Mutations in a nanobody directed at a Micromonosporaceae anti-sigma factor antagonist

The starting design was a nanobody that laid its CDR3 alongside a strand of the target, an anti-sigma factor antagonist from Micromonosporaceae. All structures and outcomes described here were computed, not measured.

Target: MTDGRWEMSPDLESTAAELSLTVVRDGAEVRVAADGEVDMSTADSLRDCLDELLDQKPEKVVVDLAGVTFLDSSGIATLVRAYNRAINQGAGLNVVNCQANVRRVLELTGLLAVMTEGT

Starting nanobody: QVQLQESGGGLVQAGGSLRLSCAASGNISGIYNMGWYRQAPGKERELVAGISSDGSTGYADSVKGRFTISRDNAKNTVYLQMNSLKPEDTAVYYCAVNQTPRFDSSVRITYWGQGTQVTVSS

Predicted structure:
Amino acid sequence: MTDGRWEMSPDLESTAAELSLTVVRDGAEVRVAADGEVDMSTADSLRDCLDELLDQKPEKVVVDLAGVTFLDSSGIATLVRAYNRAINQGAGLNVVNCQANVRRVLELTGLLAVMTEGT
Amino acid sequence: QVQLQESGGGLVQAGGSLRLSCAASGNISGIYNMGWYRQAPGKERELVAGISSDGSTGYADSVKGRFTISRDNAKNTVYLQMNSLKPEDTAVYYCAVNQTPRFDSSVRITYWGQGTQVTVSS
């Protein structure tokens, strides 16, 4: 029973990740599932991940926020930057599965409708 | 961004062998684990074998002694040699990698391949 030492998902015994990202490409769409907290200490890594995905010229990026328990102004800025970049290169970016606290923040800042449009 | 390309699946008779390959490309810096999962129809995806950057390996009990994982760091490719195949090994086999971004050890990224079918006929 040594399978528990090999985890391809967050919550490993060897490290305590604050944010875990899972990337799955499905044709011209790429999906990024985030688990954990997006704040000043993790937002730059999320930004770099999204930038690298957008460098590959997908038609659409889907950011799955189901596992995101905390999203501050750094995380909001990161999502806005990625959205604008996607639109400027002729692609789309949507967020999905927001938890209630994150959805409320996106509503209050006027971003929820924009980032969920067409989903 | 890491892209994964699996190959080597197919149809084989029981007792036969197959070798799966998974080549990682793109921004591969910081990949520390590579491995194989499988999913049979109606079953959950399960870990088959994994290999770390230091060469440490792990196997599911059901494949120990029959499957061997190895890694070619120069090619950023992981291999799964599958010997003495049984019908119970029939599944879609998925490559997966774990990466830590160079600047941020508090973040982990997991990439999945699209899968390759392995079918073992009796």

With each chain numbered sequentially, binder S106, R108, T110 and W112 paired backbone to backbone with target E18, L19, L21 and V23. Binder V107, I109 and Y111 covered the strand's hydrophobic side chains. On the flanks, binder Q1 and N27 hydrogen-bonded to target E52, while binder N33, Y37, L47 and N98 rested against target W6 or M8. Each mutant was compared with its parent, the best design up to that point.

1. I51V/T110I/Y111R weakened the modelled interaction. In the parent, T110 lay against target T22 and Y111 against target V23, while I51 was peripheral. Arginine may have been a poor cover for valine, but the mutant could not be placed reliably enough to tell.

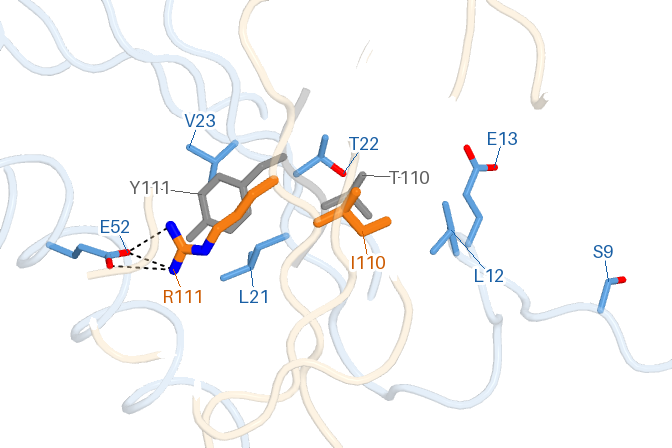
T110I and Y111R near target L21, T22 and V23, with old side chains gray, new ones orange and target residues blue. Dashes in these pictures mark polar contacts in a single prediction; a bond that most other predictions lack is treated as absent in the text.

2. G58N/F103G gave a predicted gain and became the parent. Neither new residue held a lasting contact, but the binder shifted: N33 moved from target W6 to M8, R102 met target S45, R108 hydrogen-bonded to target S20, and V107 left target L21. The benefit was probably indirect, perhaps through altered loop flexibility.

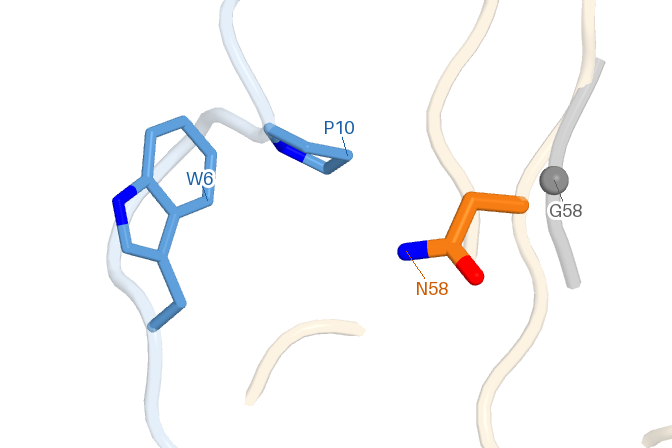
G58N with target W6 and P10.

3. A96F/N98L/I109F produced a large predicted loss. Binder I109 had fitted against target L21 and C49, while A96 and N98 grazed target M8. The added bulk may have crowded these sites, although no dependable model of the complex emerged.

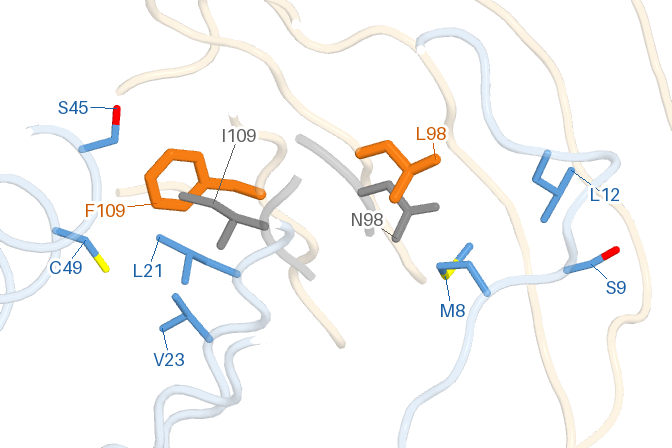
I109F and N98L with target M8, L21 and C49.

4. For N27L/S52D/R102K, the predicted effect was strongly negative, and the mutant's placement was uncertain. In the parent, N27 hydrogen-bonded to target E52, S52 skimmed target L12, and R102 formed a salt bridge with target D48. Leucine's side chain cannot hydrogen-bond, and aspartate may have been unwelcome near an acidic target loop.

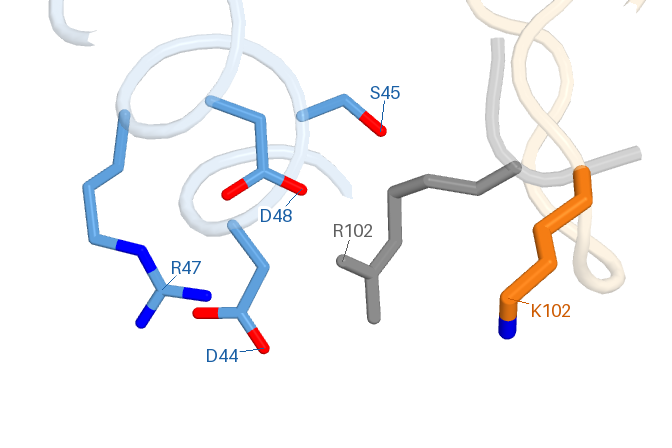
R102K with target S45, R47 and D48.

5. Y32F/S53R/S56N strengthened the modelled interaction and was carried forward. Without its hydroxyl, binder residue 32 gave up a hydrogen bond to target D11 and settled against E13 and T15. Binder R53 made a salt bridge to target E13 where serine had made no contact, and N56 brushed target L12. Engaging E13 was a plausible source of the gain.

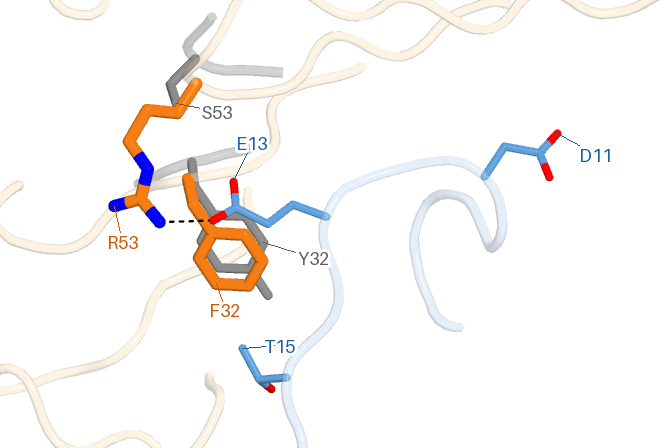
Y32F and S53R with target D11, E13 and T15.

6. With N27W/N58D, the modelled interaction became much weaker. Binder W27 only grazed target E52, as asparagine had, and D58 lost light contacts with target D11 and L12. The binder moved, parting its Q1 from target L53 and its N33 from target M8. Repulsion between the aspartates may have contributed.

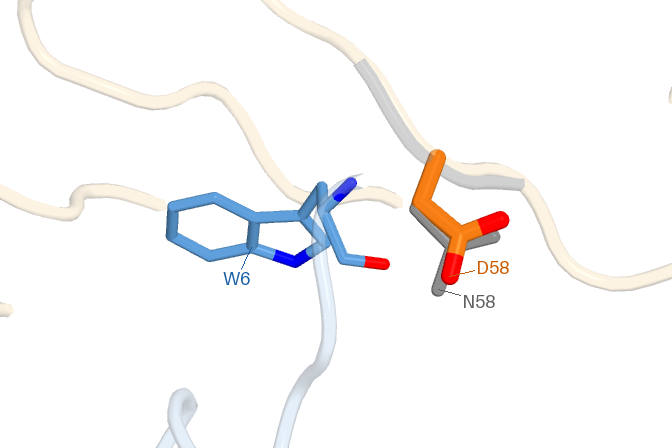
N58D with target W6, the old binder superimposed on the new pose.

7. F32E/S52N/N98T had a negative predicted effect. All three positions disengaged, removing the packing of binder F32 against target E13 and T15 and of binder N98 against target M8. Glutamate was probably a poor substitute for a ring lying beside the acidic E13.

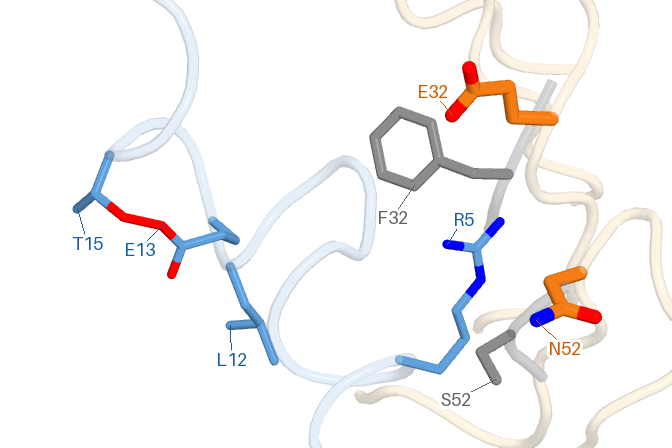
S52N and F32E with target L12, E13 and T15.

8. R53F/R108N led to a large predicted loss. Binder F53 could not keep the salt bridge to target E13. Binder N108 preserved the strand pairing but lost arginine's hydrogen bonds to target T15 and S20, and binder Q114 released the backbone of target R25. Either mutation could have been responsible.

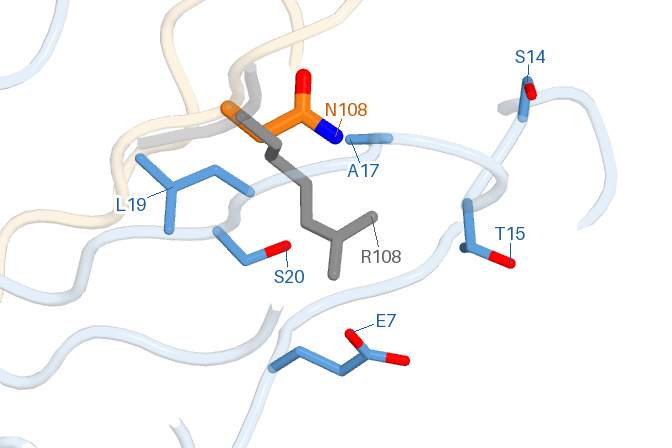
R108N with target T15, L19 and S20.

9. The predicted effect of G35I/D54G/T100R was positive, and this mutant became the parent. Whereas binder T100 had hardly reached target T15, the longer R100 hydrogen-bonded to the backbone of target S14 and A16. Binder R108 added a bond to the target T15 backbone, though N33 left target M8. Binder I35 and G54 made only glancing contacts, so the new hydrogen bonds seemed the likelier explanation.

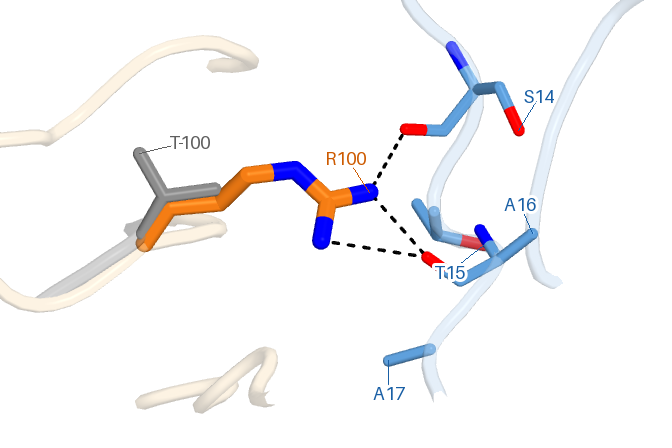
T100R with target S14, T15 and A16.

10. The double reversion F32Y/R100T made the modelled interaction weaker. Binder Y32 still lay against target E13 and T15, but T100 lost the bonds to target S14 and A16. Binder N33 also left target E13, and R108 released the target T15 backbone. This pattern pointed more toward position 100 than position 32.

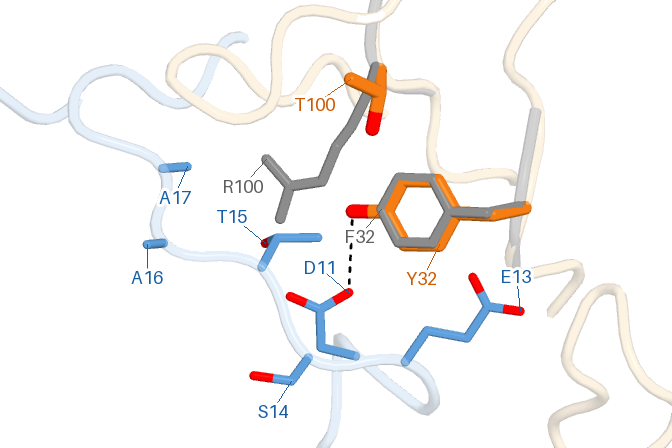
F32Y and R100T with target E13 through A16.

11. R53N/N58T/D104Y resulted in a predicted loss. Binder Y104 newly engaged target D44, S45 and D48, but N53 gave up the salt bridge to target E13 and T58 a hydrogen bond to target S9. Binder R100 took up E13 while releasing target A16, and I109 left target C49. The added helix contacts apparently did not compensate.

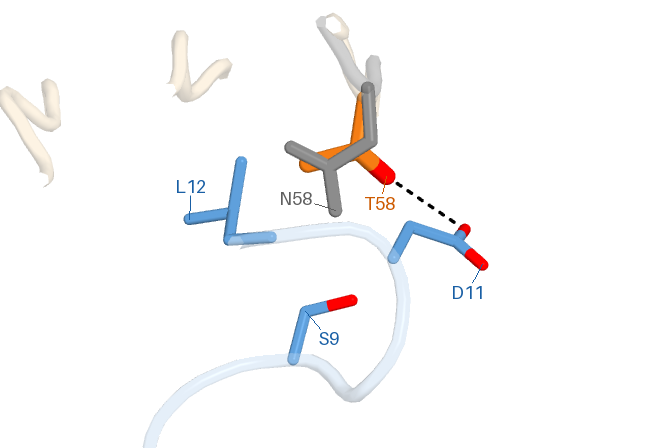
N58T with target S9, D11 and L12.

12. R53K/D104L/V107I weakened the modelled interaction. Binder K53 kept the positive charge but not the salt bridge to target E13, suggesting that arginine's reach or geometry mattered. Binder I107 lacked valine's contact with target T42, and L104 merely skimmed target S45.

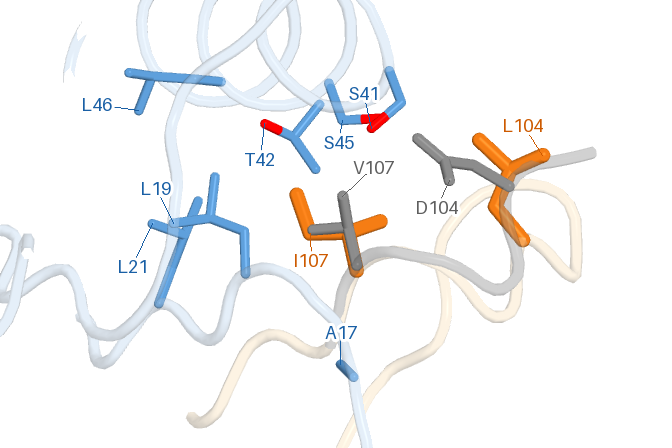
V107I and D104L with target L19, L21, T42 and S45.

13. F32R/S106W had a strongly negative predicted effect. Binder W106 retained the strand pairing and reached target S41, whereas R32 kept target E13 but lost T15. Binder N33 and R100 also lost contacts with target E13 and S14, respectively, consistent with a poorer fit around that loop.

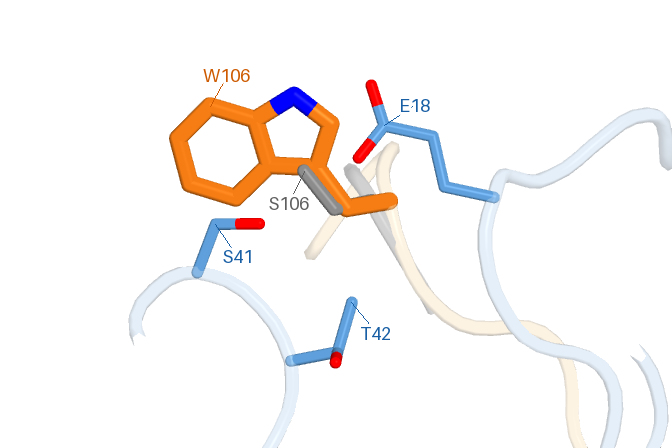
S106W with target E18, S41 and T42.

14. S29Y/T57Y/R108T brought a predicted gain and was retained. Binder Y29 made no lasting contact, and Y57 only brushed target L12. Binder T108 lost arginine's bond to target S20 but kept those to the backbone of T15, L19 and L21. Meanwhile, binder S105 paired with target E18 and binder N98 met target T15. Threonine favors strands and may have helped extend the pairing.

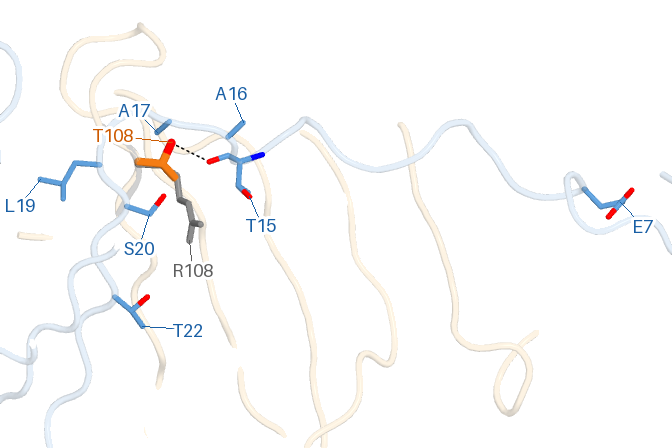
R108T with target T15, L19 and S20.

15. N56S/R100T left the modelled interaction much weaker. Binder S56 settled against target D11, but T100 lost arginine's salt bridge to target E13 and its bond to S14. The recently gained contacts of binder N98 and S105 also vanished, suggesting that R100 supported its neighbors.

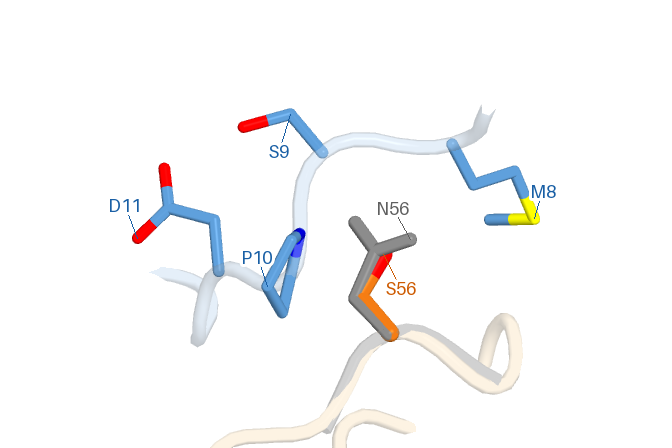
N56S with target S9, P10 and D11.

16. G50Y/I51F/Y57L gave a large predicted loss. Binder Y50 gained hydrogen bonds to target S9 and L12 and packing against D11 and L12, while F51 and L57 lost only faint contacts with L12. The contacts did not explain this outcome.

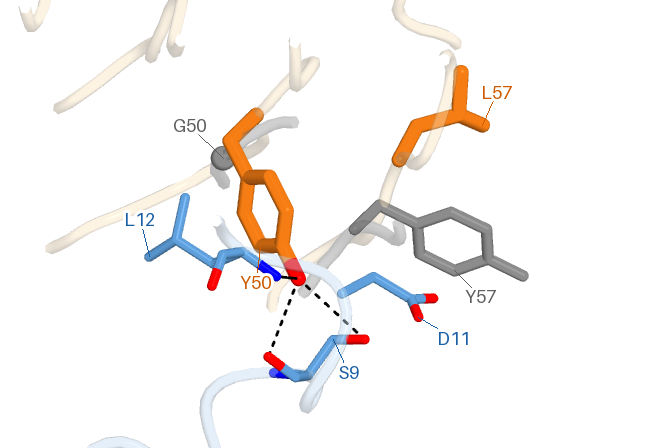
G50Y and Y57L with target S9, D11 and L12.

17. For R53S/N56I/T108R, the predicted effect was strongly negative. In the parent, R53 and N56 touched the target only lightly, whereas T108 bonded to the backbone of target T15, L19 and L21. Restoring arginine may have disturbed that arrangement, but without a trustworthy model the cause remained open.

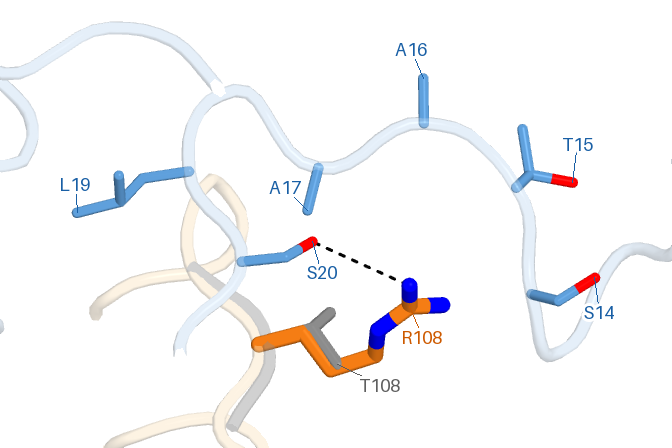
T108R with target T15, L19 and S20.

The best design was mutant 14, which combined the mutations of mutants 2, 5, 9 and 14. Its interface was confidently modelled, and its predicted gain over the start was large.

Final nanobody: QVQLQESGGGLVQAGGSLRLSCAASGNIYGIFNMIWYRQAPGKERELVAGISRGGNYNYADSVKGRFTISRDNAKNTVYLQMNSLKPEDTAVYYCAVNQRPRGDSSVTITYWGQGTQVTVSS

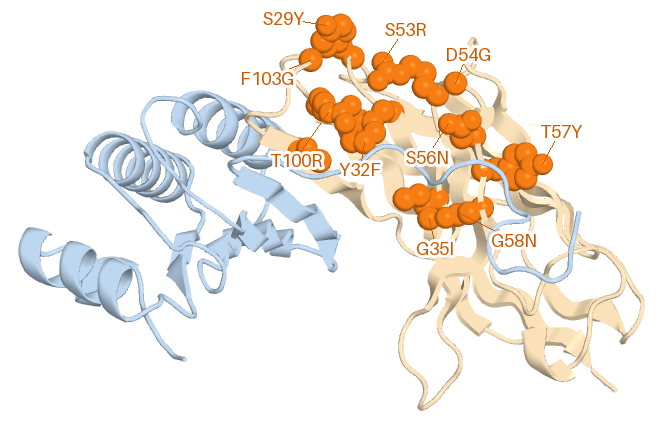
The final complex, with the target pale blue, the binder pale orange and side chains that differ from the start as orange spheres.

Because mutations always came in groups, preferences at single positions remained inferences. The predictions favored backbone pairing between binder residues 105–112 and target E18–V23, with threonine at 108 and 110. Moderately sized hydrophobic side chains at binder 107 and 109 covered target L19, L21 and C49, and an aromatic ring at 111 covered target V23. At the target's L12–A16 loop, they favored a binder with phenylalanine at 32 for packing and arginine at 100 to reach both E13 and the loop backbone. Every mutant that replaced binder R53 also fared worse, although its final contact was light. The predictions argued against acidic residues at binder 32, 52 or 58, arginine at 32 or 111, and aromatic bulk at 50, 51, 96, 106 or 109, even where that bulk added contacts.